User: The binder covers a largely helical surface, edged by strands and loops, on a type II toxin-antitoxin system RelE family toxin from Desulfovibrionaceae.

Target sequence: MVRIEILKKAHRQLGKLPAAESDAIDDAIDALPSWPNCRNVKKLTDRAGYRLRAGAYRVFFQVEDGKVVITEVKKRNERTY

Starting antibody Fv: VH: EVKLVESGGGLVKPGGSLKLSCAASGFTVSSYDMSWVRQTADKRLEWVASIYYDGSIYYSGSVKGRFTISRDIARNILYLQMSSLRSEDTAMYYCARYLRYLPSKFHWGQGTLVTVSS VL: DVVVTQTPLSLPVSLGDQASISCRSSEVDVDSQGYYFIEWYLQKPGQSPKLLIYKAEFQAPGVPDRFSGSGSGTDFTLKISRVEAEDLGVYYCFDKSPSSSKFGGGTKLEIK

In silico complex, binder last:
């Protein structure tokens, strides 16, 4: 099982979620310790890393040194920059 | 929709026993860390016991050896078996669920009252 | 055992004031990333406690930006930049240890 780290920016974005979305996003993140055997993931084309689909949200992550590092959590229609 | 409903509280004499239940819906109790927390009449909050999703169990020193936390995965229920009850165990008992990656205490039930009185 | 000391026990304010509540833990508890196991809760009359701040500094979902947490080592602070009527109630800090957890004694935020 691969370890999950969450960057400070991603922690702040998680805190901005509506309470109703929290379970789905937590469940989606819990699929990532099985990397690379994960569903709902796509490799990004315009930057390094991956995105995980979690309901109305996307979870951006990179894989480094045998761990998954969550970098951002954004609603699907929001810019990632 | 996530719901937690506590039940099984009541009036009991010192030395007695009670079994509290927390019926969960909208999630599977074995997939999350679950806890019992109590609030005494003076409004102090006290952590009582936790069962982690991997099955690890921890008790506060004040209840260790007297209380047993458990879960029935098939019925989706968290339990607190209380024995050798004392007057200081009088409190409102809450069931709480922790998420794994988001804030550790996201959802609390409404509580069930336990009164230990001679 | 962990000892968690919360001050003040009662904090009378006027609406619009800043408010500051202190929490001191007898132990330094950090996760594998170095984040503190300090949480802040608000309990309004007749309600269950509601999480405000986790890992000492991050707002929980739905918490207004006027709430902030800070601190390090053994000393932590919850600040409310401008108190509103909905902020009144009892505040608790919580030091979550892997095998033992402890709430502070509470701080009642109330109108002068």
């Amino acid at each position: 099982m691969v370890r999950i780290e969450i960057l400070k920016k991603a922690h702040r974005q998680l805190g901005k979620l509506p309470a109703a979305e929290s379970d789905a996003i937590d469940d989606a993140i819990d699929a990532l310790p099985s990397w690379p055997n994960c569903r709902n993931v796509k490799k990004l084309t315009d930057r390094a890393g991956y995105r995980l689909r979690a309901g109305a949200y996307r979870v951006f992550f990179q894989v480094e040194d045998g761990k998954v590092v969550i970098t951002e959590v954004k609603k699907r229609n929001e810019r990632t920059y | 929709e996530v719901k937690l409903v506590e039940s099984g509280g009541g009036l009991v004499k010192p030395g007695g026993s009670l079994k509290l239940s927390c019926a969960a819906s909208g999630f599977t109790v074995s997939s999350y860390d679950m806890s019992w927390v109590r609030q005494t009449a003076d409004k102090r909050l006290e952590w009582v016991a936790s069962i982690y999703y991997d099955g690890s169990i921890y008790y506060s020193g004040s209840v260790k050896g007297r209380f047993t936390i458990s879960r029935d995965i098939a019925r989706n229920i968290l339990y607190l078996q209380m024995s050798s009850l004392r007057s200081e165990d009088t409190a409102m008992y809450y069931c709480a669920r922790y998420l794994r990656y988001l804030p550790s205490k996201f959802h609390w039930g409404q509580g069930t009252l336990v009164t230990v009185s001679s | 055992d962990v000892v968690v000391t919360q001050t003040p026990l009662s904090l009378p304010v006027s609406l619009g004031d800043q408010a500051s509540i202190s929490c001191r833990s007898s132990e330094v508890d950090v996760d594998s990333q170095g984040y503190y196991f300090i949480e802040w809760y608000l309990q309004k009359p007749g309600q269950s406690p509601k999480l405000l701040i986790y890992k000492a500094e991050f707002q929980a979902p739905g918490v207004p930006d006027r709430f902030s947490g800070s601190g390090s080592g053994t000393d932590f602070t919850l600040k409310i930049s401008r108190v509103e009527a909905e902020d009144l109630g009892v505040y608790y800090c919580f030091d979550k240890s892997p095998s033992s957890s402890k709430f502070g004694g509470g701080t009642k935020l109330e109108i002068k």

How do they meet?

Model: Heavy-chain CDR-H3 lies by the target's acidic D23, D26, D27 and D30, while light-chain CDR-L2 faces its K8, H11, R12 and K16. Numbering is sequential along each chain. Every structure and binding effect here is a computed estimate, presumably reasonable but never measured.

User: Heavy-chain L99 rests on target S22 and D26, while heavy-chain S104 has no steady contact. Would L99G with S104T bind any differently from the starting sequence?

Model: Yes, more strongly, in the prediction. G99 gives up its contacts, but T104 meets target S22 and hydrogen-bonds to D26, and heavy-chain K105 gains a salt bridge to target D27. Removing the leucine may let the loop resettle, though neither substitution is isolated. This becomes the parent sequence.

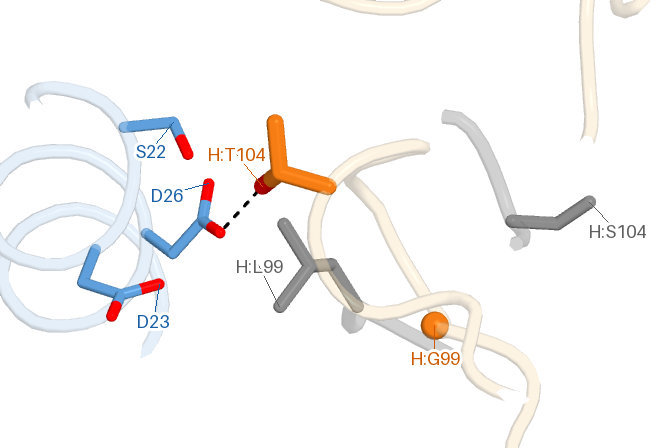
Heavy-chain L99G and S104T by target S22, D23 and D26, with old side chains gray, new ones orange and target residues blue. Throughout, dashed lines are the polar contacts of just the one model drawn; the description keeps to bonds found in a majority of the models.

User: Heavy-chain Y101 lies against target I4 and P33, and light-chain F58 against target K8, H11 and R12. How would Y101R with F58N change engagement?

Model: Predicted engagement weakens greatly, and no reliable pose emerges. Both rings give way to polar side chains, probably sacrificing nonpolar packing. The parent sequence stays.

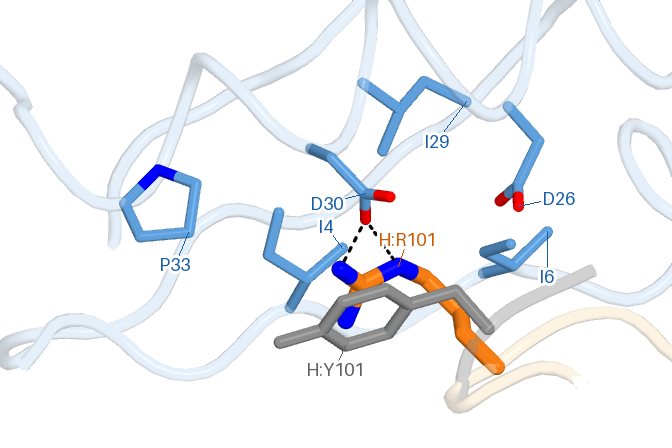
Heavy-chain Y101R near target I4, I29, D30 and P33.

User: Heavy-chain Y32 has no steady contact, light-chain Y54 packs and hydrogen-bonds with target H11, and light-chain P61 grazes target L14, G15, L17 and A19. Assume Y32W, Y54N and P61S are introduced. Is binding predicted to drop?

Model: Yes, steeply, leaving the pose uncertain. Losing the ring beside target H11 is a plausible cause, but the substitutions cannot be separated. None is kept.

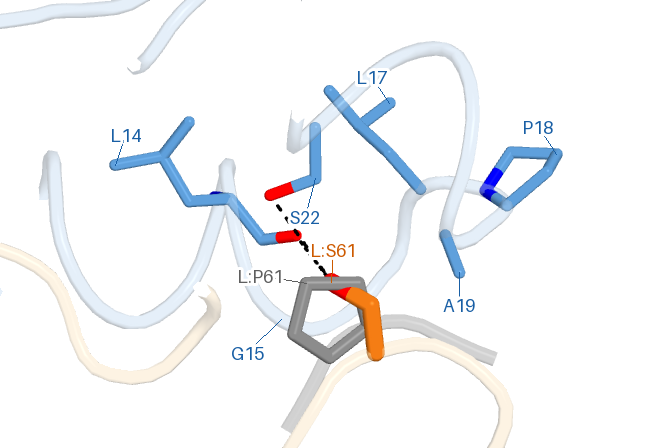
Light-chain P61S near target L14, G15, L17 and A19.

User: Heavy-chain K105 touches target D26 and forms salt bridges with D27 and D30. Light-chain Q33 touches target E5 and hydrogen-bonds to the I6 backbone. Is the K105T, Q33N variant an improvement?

Model: No, it is predicted to be on par, and is not adopted. T105 rests on target D23 and D26, and N33 still touches E5. New hydrogen bonds from heavy-chain Y101 to target D26 and D30 may offset the lost salt bridges.

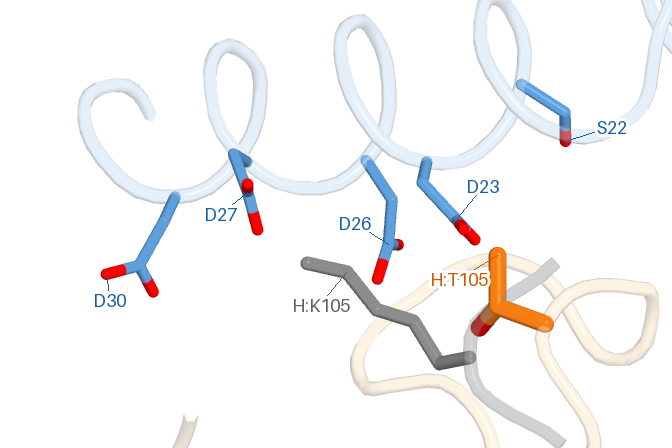
Heavy-chain K105T near target D23, D26, D27 and D30.

User: Heavy-chain T104 touches target S22 and hydrogen-bonds to D26, beside K105 and its salt bridges. Does T104R with K105T weaken binding?

Model: Yes, the model says it does. R104 finds no steady partner and T105 only brushes target D23. Moving the positive charge along the loop apparently fails to replace the old pairings, so the parent sequence stands.

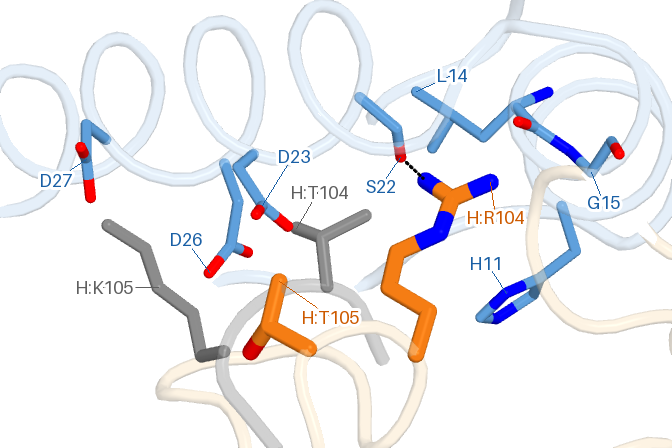
Heavy-chain T104R and K105T near target S22, D23, D26 and D27.

User: Heavy-chain V29 has no steady contact, and light-chain Q33 still meets target E5 and the I6 backbone. Would V29I with Q33N bind any differently?

Model: Yes, the prediction is stronger binding, and both are carried forward. I29 stays off the target, while N33 keeps target E5 and hydrogen-bonds to K67. The shorter amide may suit these strands, but its earlier pairing was neutral, so the credit is uncertain.

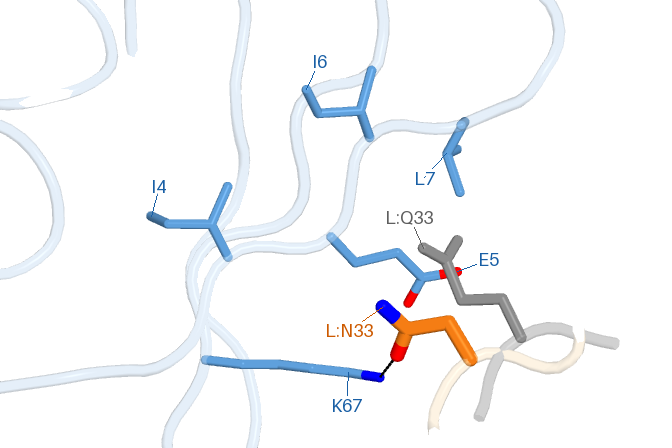
Light-chain Q33N near target I4, E5, I6 and K67.

User: Light-chain D29 has no steady target contact. How would D29R change engagement?

Model: It strengthens predicted engagement and joins the parent sequence. R29 makes no steady contact either, so contacts do not explain the gain.

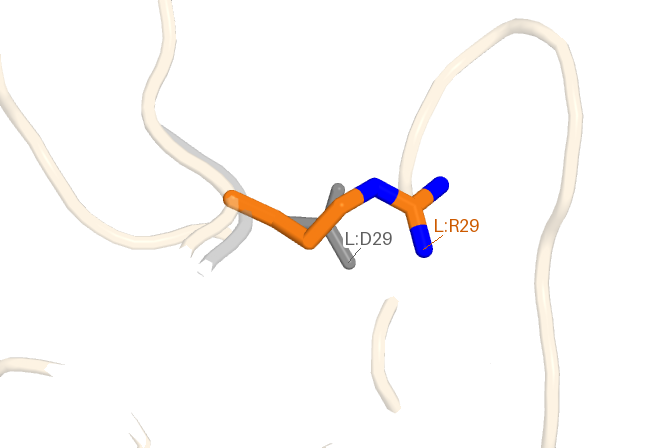
Light-chain D29R, with no target residue near enough to draw.

User: Heavy-chain L102 sits against target I6, L14 and D26, and heavy-chain T104 now only skims target S22, D23 and D26. Light-chain F58 covers target K8, H11 and R12. Assume L102F, T104S and F58P are introduced. Is binding predicted to drop?

Model: Yes, sharply, and all are discarded. F102 meets target L14, S22 and D26, S104 hydrogen-bonds to D23, and P58 retains only H11. Lost aromatic coverage may matter, though the heavy-chain substitutions could contribute.

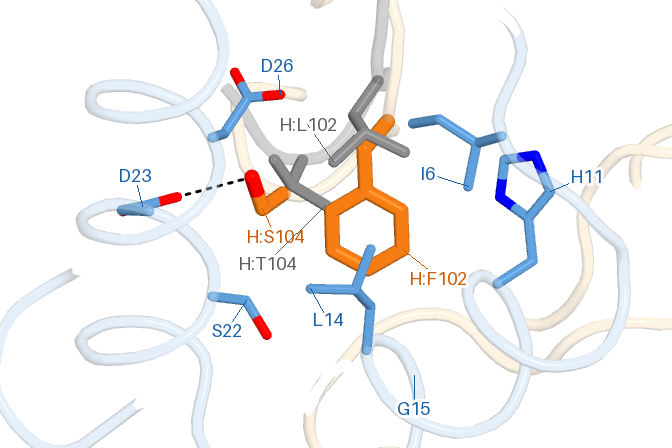
Heavy-chain L102F and T104S near target I6, L14, S22, D23 and D26.

User: Heavy-chain S56 has no steady contact, while heavy-chain K105 touches target D23 and D26 and pairs with D27. Is the S56T, K105N variant an improvement?

Model: No, it is a predicted step backward and is dropped. T56 stays off the target, and N105 scarcely reaches D23 and D26. The missing salt bridge is a likely contributor.

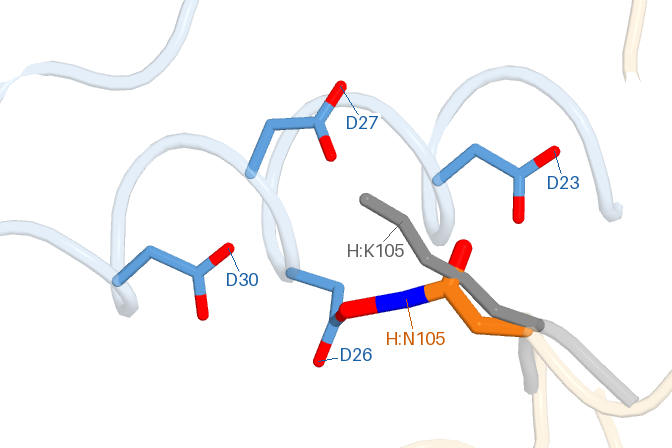
Heavy-chain K105N near target D23, D26, D27 and D30.

User: Heavy-chain Y101 touches target I4 and P33, light-chain P61 touches target A19 and S22, and light-chain K96 has no steady contact. Does combining Y101F, P61V and K96R weaken binding?

Model: No, it strengthens predicted binding, and all three are kept. F101 adds target D30 to its contacts, V61 settles against G15, L17 and A19, and R96 stays clear. Light-chain D65 gains a salt bridge with target K16. Better nonpolar fit may help, but no single substitution can claim the gain.

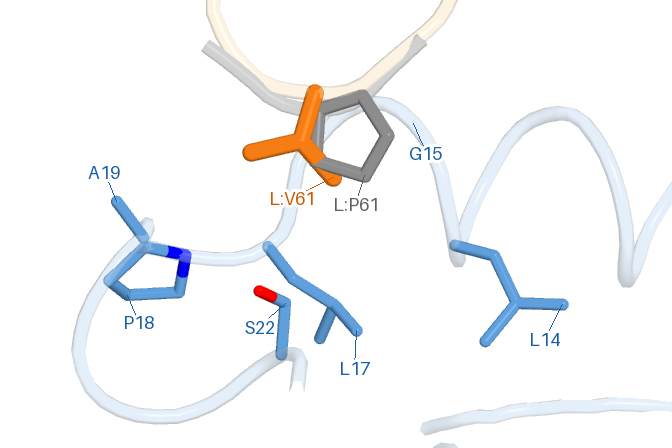
Light-chain P61V near target G15, L17, A19 and S22.

User: Heavy-chain K105 still meets target D23, D26 and D27. Would K105N alone bind any differently?

Model: Yes, more weakly in the model, so lysine stays. N105 hydrogen-bonds to target D23 but loses the D27 salt bridge, and several light-chain contacts fade. A long cationic side chain seems to suit this acidic helix better than a short amide.

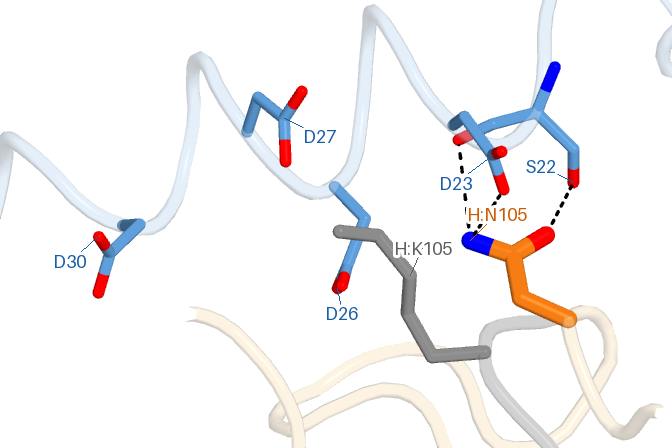
Heavy-chain K105N near target S22, D23, D26 and D27.

User: Heavy-chain L102 nestles against target I6, L14, D26 and I29. How would L102V change engagement?

Model: Predicted engagement is essentially unchanged, and leucine is retained. V102 touches only target L14, which suggests that the leucine's extra reach is dispensable.

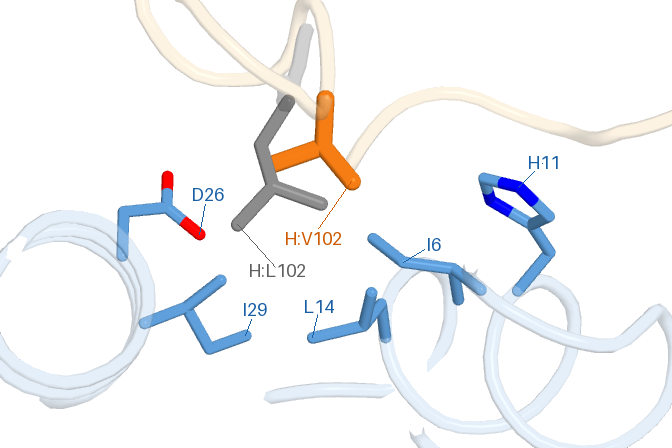
Heavy-chain L102V near target I6, L14, D26 and I29.

User: Light-chain Y54, a framework residue, packs and hydrogen-bonds with target H11. Assume Y54R is introduced. Is binding predicted to drop?

Model: Yes, severely, with no dependable pose, so tyrosine stays. Arginine probably cannot reproduce the ring's fit against the histidine, and it brings positive charge to an already basic patch.

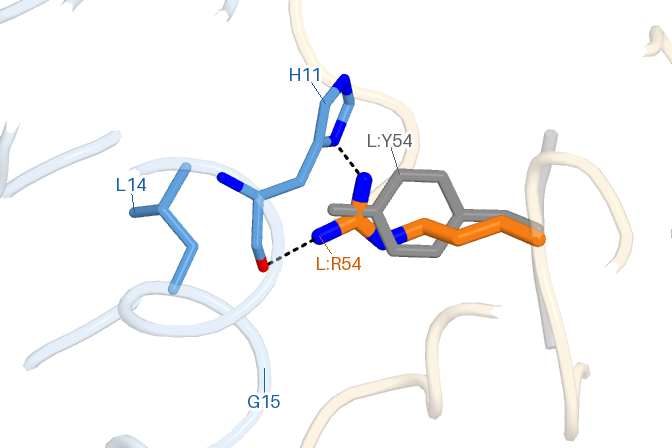
Light-chain Y54R near target H11, L14 and G15.

User: Light-chain F58 spans target K8, H11 and R12. Is the F58T variant an improvement?

Model: No, it is a large predicted step backward, with no trustworthy pose, and is set aside. A broad ring can lie against histidine and the long stems of lysine and arginine. Threonine presumably lacks that surface, as do the asparagine and proline seen earlier.

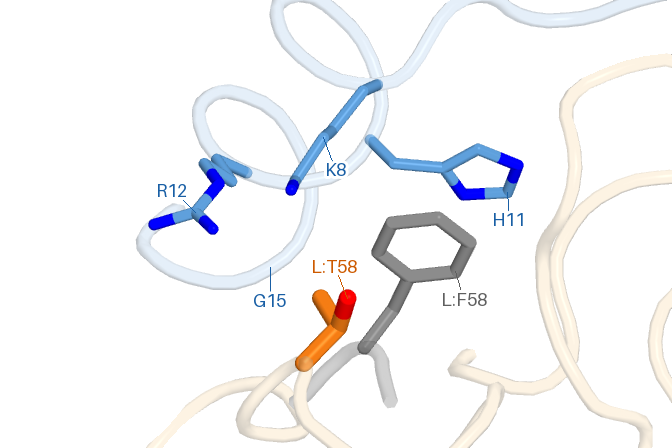
Light-chain F58T near target K8, H11 and R12.

User: Heavy-chain T104 touches target S22 and hydrogen-bonds to D26, and K105 pairs with target D27. In the current parent sequence, does T104R with K105T weaken binding?

Model: Yes, the predicted loss is large, and the pair is rejected. Yet R104 hydrogen-bonds to target S22 and the L14 backbone and forms a salt bridge with D26, while T105 hydrogen-bonds to D26. The D27 salt bridge and some neighboring packing disappear, but contacts do not readily explain so large a fall.

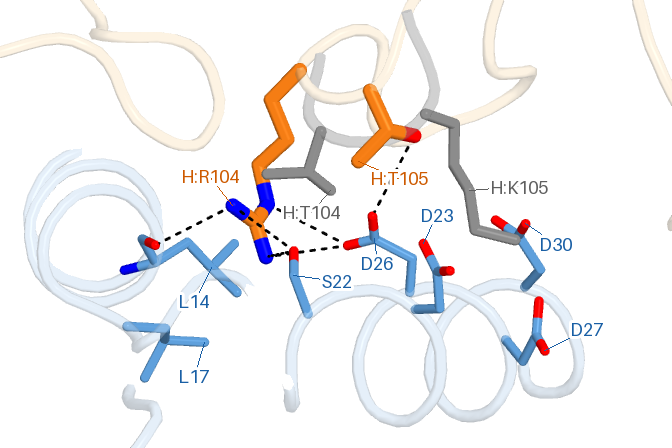
Heavy-chain T104R and K105T near target L14, S22, D26 and D27.

User: Light-chain N33 touches target E5 and hydrogen-bonds to K67 and the I4 backbone. Would N33G bind any differently?

Model: Yes, it is expected to bind more weakly, so asparagine stays. G33 holds no steady contact, and light-chain Y35 loses target E5. The amide probably helps secure this loop to the strands.

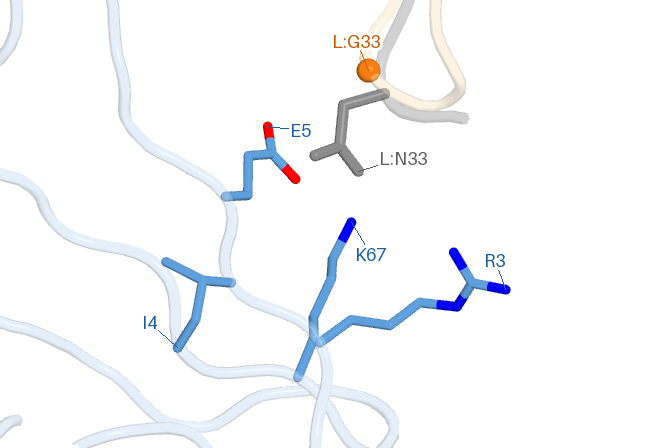
Light-chain N33G near target I4, E5 and K67.

User: Starting from those same light-chain N33 contacts, how would N33P change engagement?

Model: It weakens predicted engagement and is not kept. P33 also loses steady contact, and light-chain Y35 again leaves target E5. Flexible glycine and rigid proline fare alike, pointing to the missing amide as the likely cause.

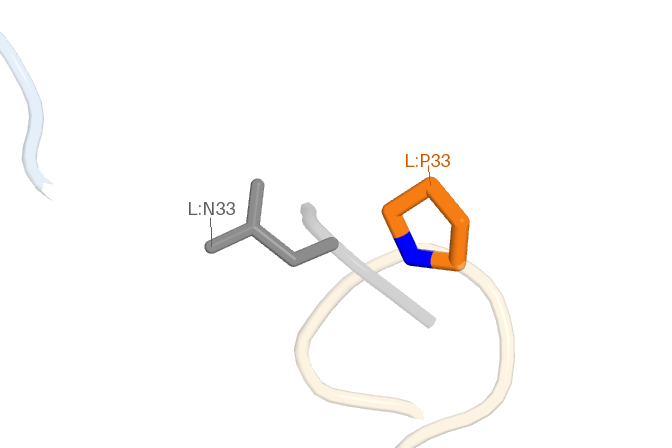
Light-chain N33P, with the old binder laid onto the new pose and no target residue near enough to draw.

User: Which design comes out best?

Model: The one carrying heavy-chain V29I, L99G, Y101F and S104T with light-chain D29R, Q33N, P61V and K96R. It is predicted to bind far better than the start, with a confidently modelled interface.

Final sequence: VH: EVKLVESGGGLVKPGGSLKLSCAASGFTISSYDMSWVRQTADKRLEWVASIYYDGSIYYSGSVKGRFTISRDIARNILYLQMSSLRSEDTAMYYCARYGRFLPTKFHWGQGTLVTVSS VL: DVVVTQTPLSLPVSLGDQASISCRSSEVRVDSNGYYFIEWYLQKPGQSPKLLIYKAEFQAVGVPDRFSGSGSGTDFTLKISRVEAEDLGVYYCFDRSPSSSKFGGGTKLEIK

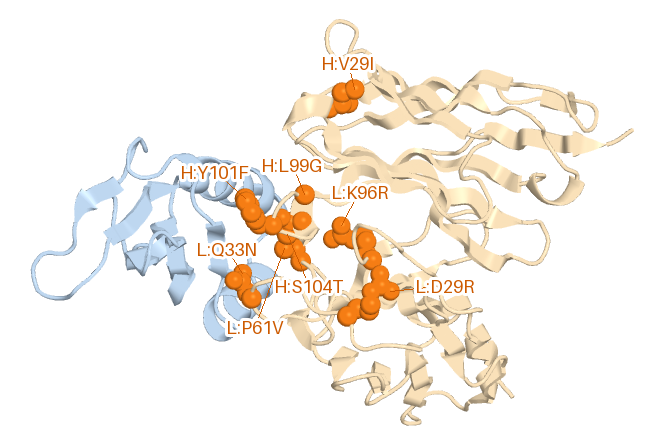
The final complex, with the target pale blue, the binder pale orange and side chains that differ from the start as orange spheres.

User: What does this target want from a binder?

Model: The predictions most clearly favor aromatic light-chain Y54 and F58 around target H11, flanked by acidic light-chain E57 and D65 facing target K8 and K16. They also favor the amide of light-chain N33 by target I4, E5 and K67.

At the acidic helix, they favor small, polar heavy-chain T104 by target D26 and cationic K105 by D27, although threonine at 105 is tolerated in one combination. Nonpolar packing completes the interface: heavy-chain F101 on target I4 and P33, leucine or valine at heavy-chain 102 on target L14, and light-chain V61 on target L17 and A19. The evidence for T104, F101 and V61 comes only from combined substitutions.

The predictions argue against removing either light-chain ring, placing glycine or proline at light-chain 33, using asparagine at heavy-chain 105, or combining heavy-chain T104R with K105T, even when that pair makes new hydrogen bonds.